Side-chain replacements in a nanobody against a Myxococcus acyl carrier protein

The target is an acyl carrier protein from Myxococcus, and the binder is a nanobody.

Target sequence: MTDEQIRGVVHQSIVRVLPRVRSNEIAGHLNLRELGADSVDRVEILTSILDSLRLQKTPLAKFADIRNIDALVAFLAGEVAGG

Starting nanobody: QVQLQESGGGLVAAGGSLRLSCAASGNISSIRSMGWYRQAPGKERELVASIADEFFIDYADSVKGRFTISRDNAKNTVYLAMASLKPEDTAVYYCAARVATGGGSYVPRGDYLTYWGQGTQVTVSS

The site centres on target residues Asp38 to Glu44, where Val40 and Val43 lie among charged side chains, and extends to Arg16, Arg33 and a nonpolar patch around Leu60. The nanobody meets it with its binding loops, CDR1, CDR2 and CDR3. Numbering is sequential along each chain and follows no antibody scheme.

All structures and outcomes are computed, not measured. Each variant is compared with its parent, the best design so far.

(1) If tryptophan were put in place of Tyr106 in CDR3, binding would probably improve. Tyrosine hydrogen-bonds to target Arg16 and rests against Arg16 and Ser48. Tryptophan gives up that bond but also reaches target Val17, Glu44 and Thr47, so broader packing plausibly outweighs the loss. Trp106 is carried forward.

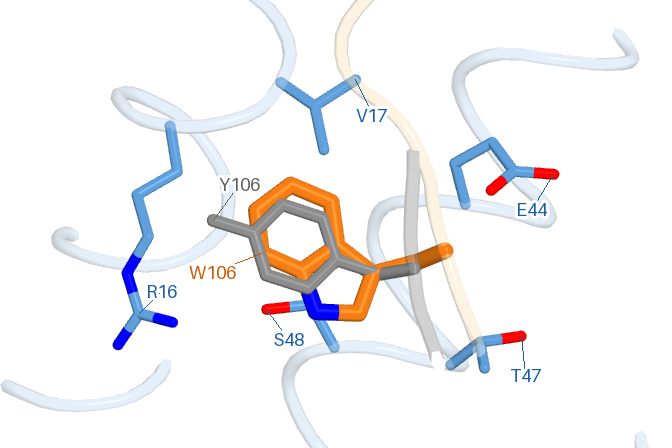
Tryptophan (orange) in place of Tyr106 (gray), with target Arg16, Val17, Glu44, Thr47 and Ser48 in blue. Dashes in these pictures mark polar contacts in a single prediction; a bond that most other predictions lack is treated as absent in the text.

(2) With proline in place of Arg109 in CDR3, affinity is estimated to be far below the parent's. Arginine forms a salt bridge with target Asp41 and hydrogen bonds to the target backbone at Val17 and Gly36. Proline has neither a charge nor a backbone NH, which may be why no reliable binding mode emerges.

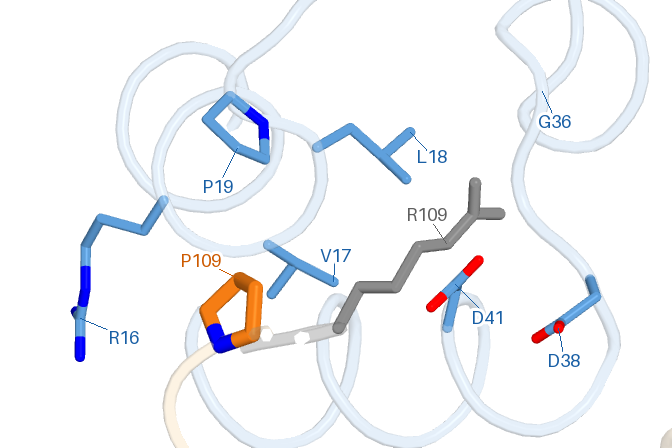
Proline in place of Arg109, with target Val17, Gly36 and Asp41.

(3) With lysine in place of Arg109, binding is presumably much reduced. The charge is preserved, yet the complex becomes uncertain. In this parent, the shorter side chain may not reproduce arginine's links to target Gly36 and Asp41.

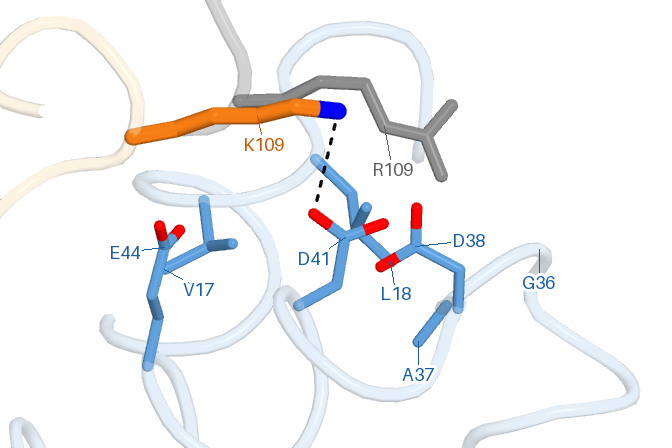
Lysine in place of Arg109, with target Gly36, Asp38 and Asp41.

(4) After serine is put in place of Pro108 in CDR3, the binder is predicted to hold on more tightly than the parent. Proline only grazes target Arg16 and Val17, whereas serine hydrogen-bonds to their backbone, the likely benefit. Binder Ala52 also gains packing with target Val43, and binder Arg109 with target Leu18. Ser108 is retained.

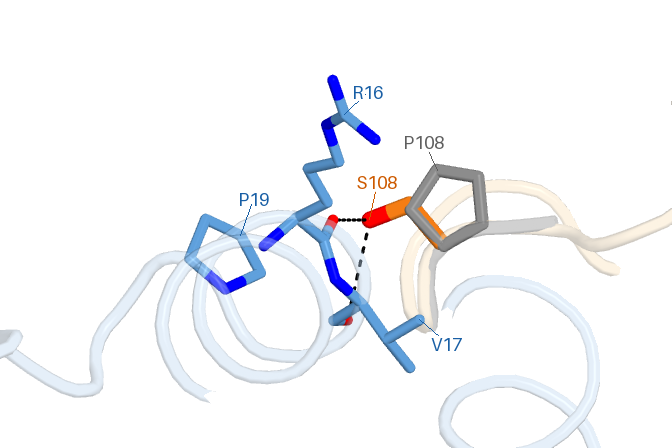
Serine in place of Pro108, with target Arg16, Val17 and Pro19.

(5) For proline in place of Ser105 in CDR3, predicted binding drops sharply. Both residues merely skim target Glu44, Thr47 and Asp51, but the neighbouring binder Trp106 loses its packing against target Val17 and Glu44. Proline's constrained backbone may shift the loop.

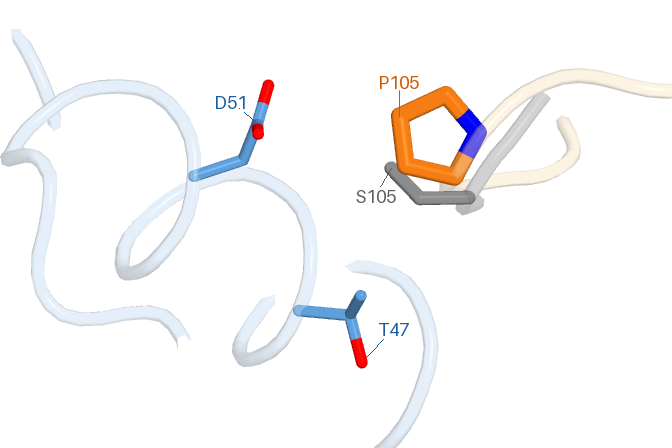
Proline in place of Ser105, with target Thr47 and Asp51.

(6) If tyrosine were put in place of Arg32 in CDR1, binding would probably be severely compromised. Arginine pairs with target Glu44 in a salt bridge that a neutral ring cannot supply, which could explain why the variant has no dependable placement.

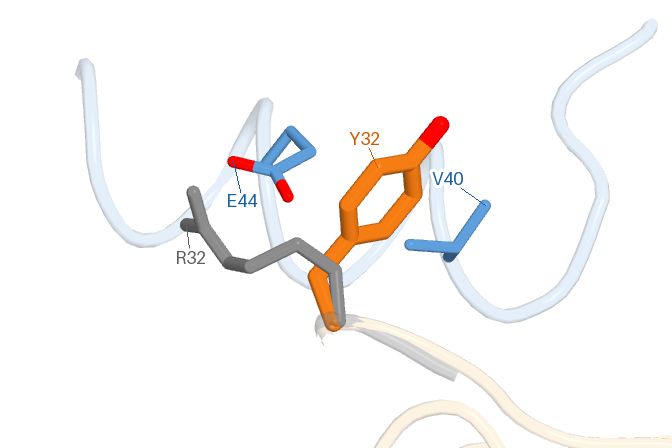
Tyrosine in place of Arg32, overlaid on the parent's pose with target Val40 and Glu44.

(7) The variant with proline in place of Ile57 in CDR2 has an estimated affinity far lower than the parent's. Isoleucine makes only glancing contact with target Arg33, Ser39 and Arg42, so lost contacts hardly explain the uncertain complex. Proline may instead distort the backbone between binder Phe56 and Asp58, which both engage the target.

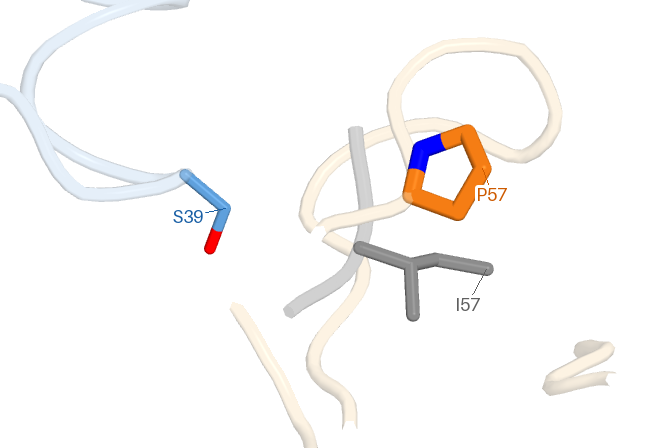
Proline in place of Ile57, with target Ser39.

(8) With arginine in place of both Ser50 and Phe56 in CDR2, and leucine in place of Tyr112 in CDR3, binding is expected to be greatly reduced. In the parent, Ser50 hydrogen-bonds to target Ser39, Phe56 lies against target Arg42, Val43, Leu46 and Leu60, and Tyr112 engages target Val40 and Glu44. The variant cannot be placed reliably. Crowding or charge repulsion is possible, but no single replacement can be blamed.

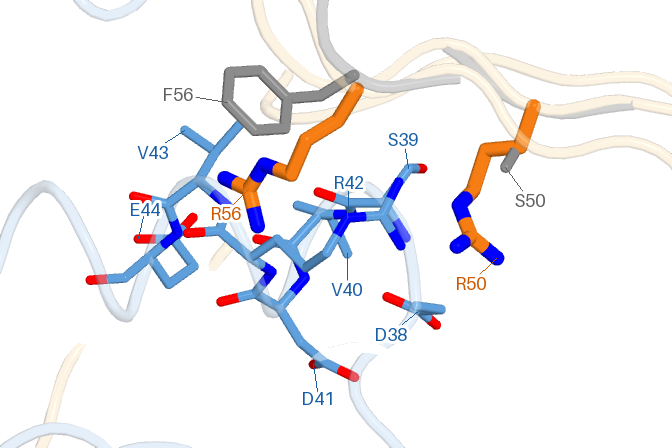
Arginines in place of Ser50 and Phe56, overlaid on the parent's pose with target Ser39, Arg42 and Val43.

(9) After glycine is put in place of Arg32, tyrosine in place of Trp106 and proline in place of Val107, the modelled hold is much looser than the parent's. No clear binding mode remains. Together the replacements remove a salt bridge to target Glu44, shrink the ring against target Arg16 and may disrupt valine's backbone hydrogen bond to Glu44.

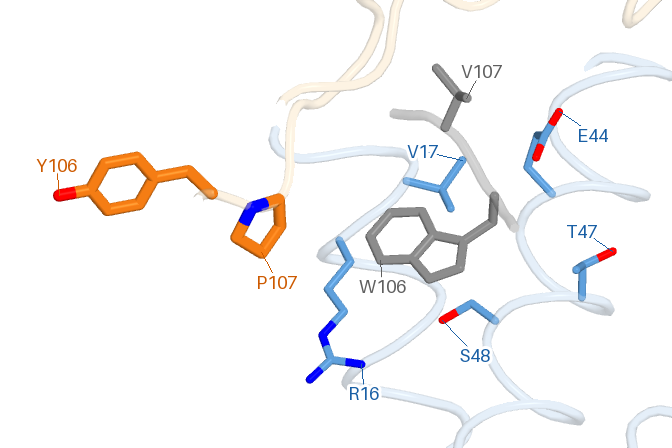
Tyrosine in place of Trp106 and proline in place of Val107, overlaid on the parent's pose with target Arg16 and Glu44.

(10) For glutamate in place of Asp58 in CDR2, computed binding falls steeply. Aspartate forms salt bridges with target Arg33 and Arg42 and hydrogen-bonds to the backbone of target Ser39. Glutamate keeps the charge but yields no trustworthy complex, suggesting that this network depends on side-chain length.

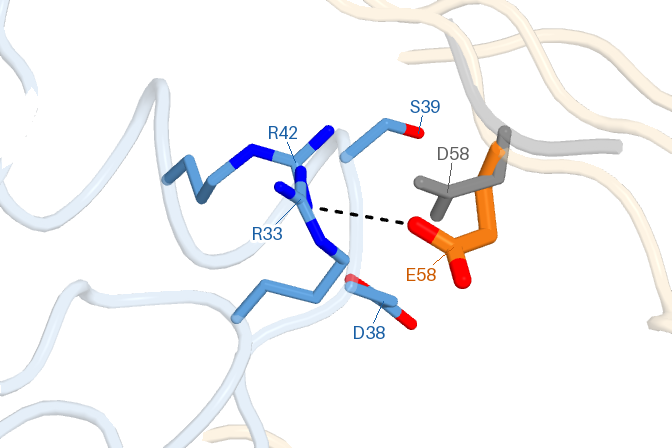
Glutamate in place of Asp58, with target Arg33, Ser39 and Arg42.

(11) If tryptophan were put in place of Arg109, binding would probably suffer badly. The bulky, neutral ring cannot keep the salt bridge to target Asp41 and may fit poorly beside target Leu18, although its position is uncertain.

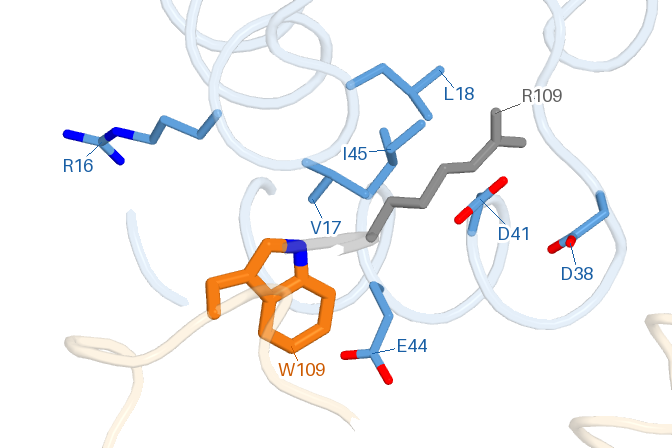
Tryptophan in place of Arg109, overlaid on the parent's pose with target Leu18, Asp38 and Asp41.

(12) With leucine in place of Ser33 in CDR1, affinity is estimated to be much lower than the parent's. Either residue contacts target Val40, but binder Ala52, Phe56 and Arg109 lose packing with target Val43, Leu60 and Leu18, respectively. The larger side chain may wedge the surfaces apart.

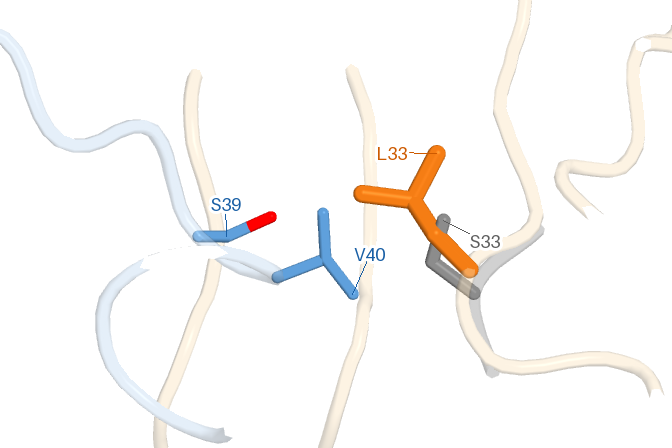
Leucine in place of Ser33, with target Ser39 and Val40.

(13) With arginine in place of Gly104 in CDR3, binding is presumably enhanced. Neither residue touches the target consistently, so the contacts do not explain the gain. Arg104 is carried forward.

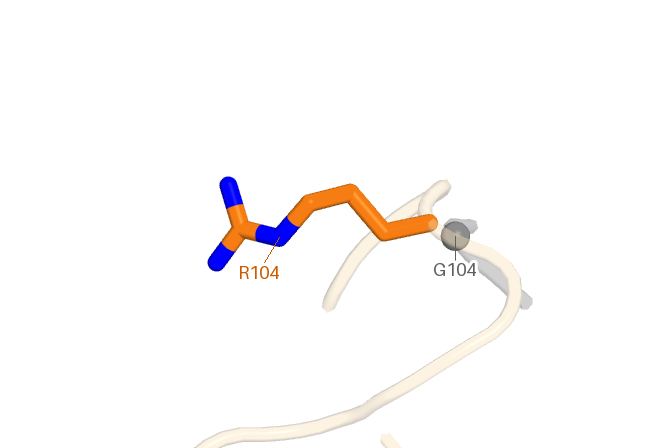
Arginine in place of Gly104, with no target residue near enough to draw.

(14) After histidine is put in place of Arg98 in CDR3, the binder is predicted to hold on far more loosely than the parent. Arginine forms a salt bridge with target Asp38 and lies against target Val40. Histidine, shorter and mostly neutral, only brushes Val40, and the missing charge pair is a likely cause.

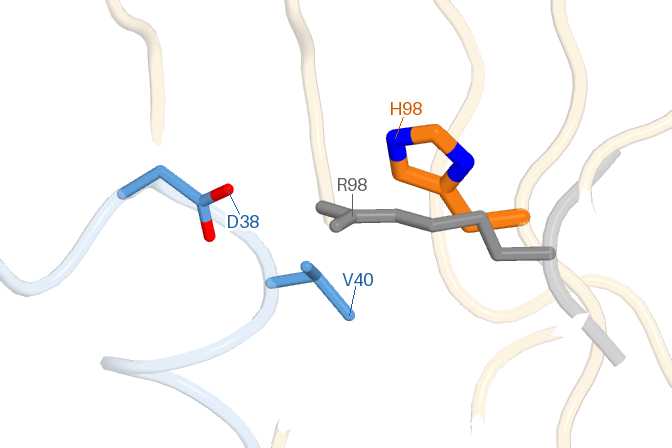
Histidine in place of Arg98, with target Asp38 and Val40.

(15) For valine in place of Phe55 in CDR2, predicted binding goes down markedly. Phenylalanine spans target Ala61 and Ala64, while valine reaches only Ala61. It may be too short for this nonpolar patch, even though binder Asp53 gains contact with target Leu60.

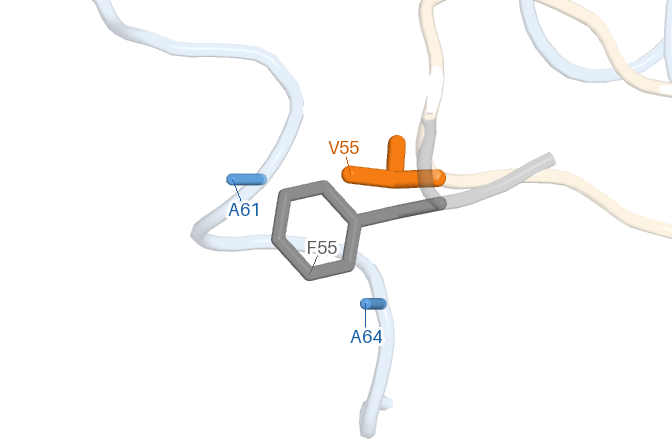
Valine in place of Phe55, with target Ala61 and Ala64.

(16) If tyrosine were put in place of Ser105, binding would probably be compromised. In this parent, serine hydrogen-bonds to target Asp51. Tyrosine trades that bond for packing against target Thr47 and Asp51, and binder Trp106 loses contact with target Glu44, apparently a poor exchange.

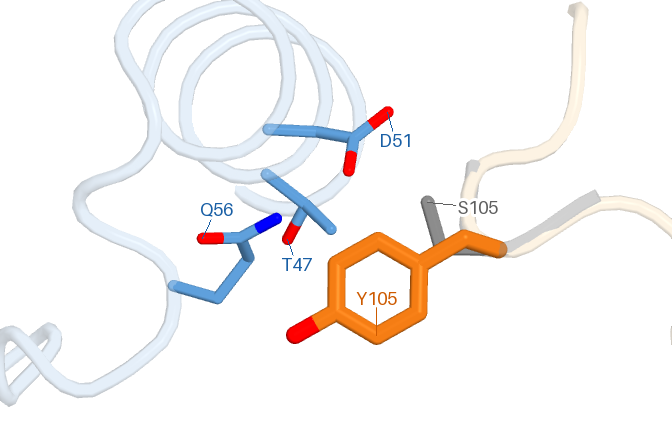
Tyrosine in place of Ser105, with target Thr47, Asp51 and Gln56.

(17) The variant with alanine in place of Phe56, lysine in place of Arg109 and glutamate in place of Asp111 has a higher estimated affinity than the parent. Alanine gives up the ring's broad packing and touches target Ser39. Lysine keeps arginine's contacts and adds a salt bridge to target Asp38, while binder Asp58 no longer crowds that like-charged residue. Binder position 111 makes no lasting contact either way. Since lysine alone fares badly in variant 3, its effect seems to depend on its surroundings, and no replacement can be credited separately. All three are retained.

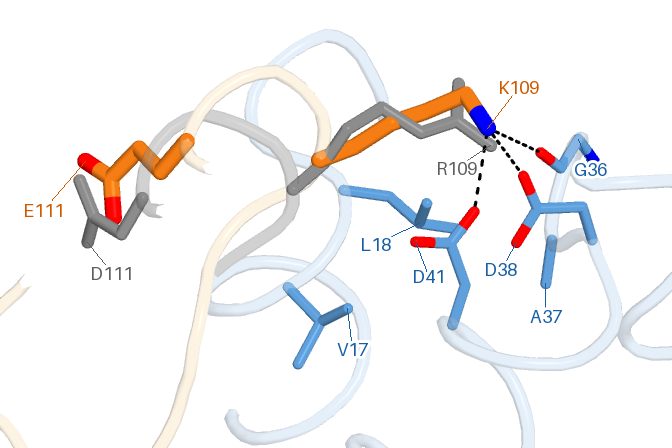
Lysine in place of Arg109 and glutamate in place of Asp111, with target Val17, Asp38 and Asp41.

(18) With glutamine in place of Trp106, binding is expected to be strongly reduced. In this parent, tryptophan packs only against target Arg16, yet without it no convincing complex forms. A flexible polar side chain probably cannot substitute for the broad aromatic face.

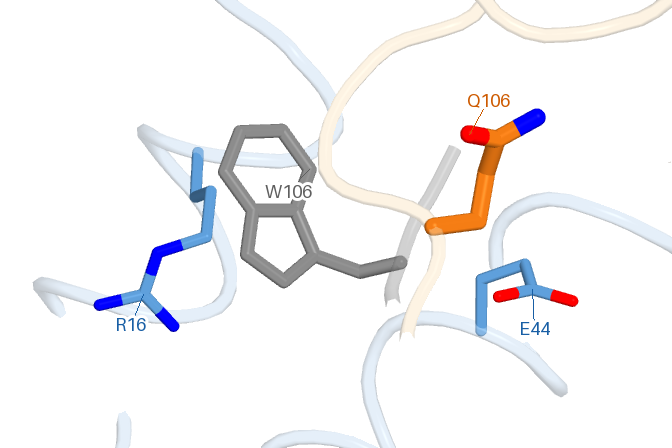
Glutamine in place of Trp106, with target Arg16 and Glu44.

(19) After isoleucine is put in place of Phe55, the modelled hold is tighter than the parent's. Phenylalanine here rests only on target Ala61, whereas isoleucine meets target Leu60 and Ala64. One carbon larger than valine, it may fit the patch better, although the two are tested in different parents. Ile55 is retained.

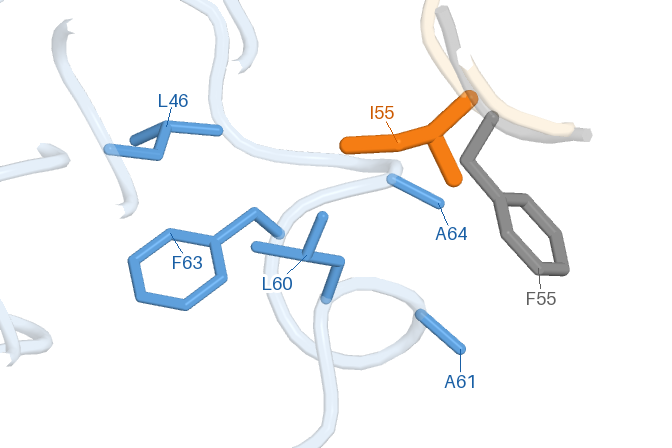
Isoleucine in place of Phe55, with target Leu60, Ala61 and Ala64.

Variant 19 is the best design overall, carrying Ile55, Ala56, Arg104, Trp106, Ser108, Lys109 and Glu111. Its predicted binding is far better than the starting nanobody's, and its interface is modelled with confidence.

Final nanobody: QVQLQESGGGLVAAGGSLRLSCAASGNISSIRSMGWYRQAPGKERELVASIADEIAIDYADSVKGRFTISRDNAKNTVYLAMASLKPEDTAVYYCAARVATGGRSWVSKGEYLTYWGQGTQVTVSS

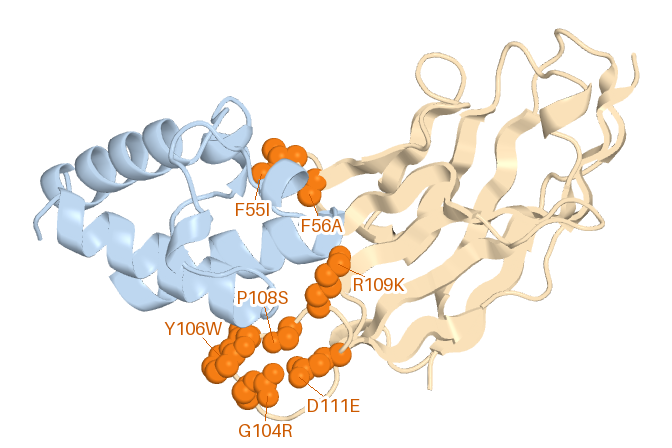
The final complex, with the target pale blue, the binder pale orange and side chains that differ from the start as orange spheres.

The predictions favor a binder that matches this target's charges: Arg32 against target Glu44, Arg98 against target Asp38, and the short Asp58 against target Arg33 and Arg42. Binder position 109 calls for a positive side chain facing target Asp41, with lysine favored only alongside other replacements.

Around these pairs, they favor small binder residues at 33, 50 and 52 near target Ser39 and Val40, tryptophan at 106 against target Arg16, and serine at 108 to bond with the adjacent target backbone. Isoleucine at binder position 55 suits the nonpolar target Leu60 and Ala64. They disfavor, in the binder, proline at 57, 105 or 109, added bulk at 33 or 105, valine at 55, glutamine at 106, a longer acid at 58, and loss of the positive charge at 32, 98 or 109.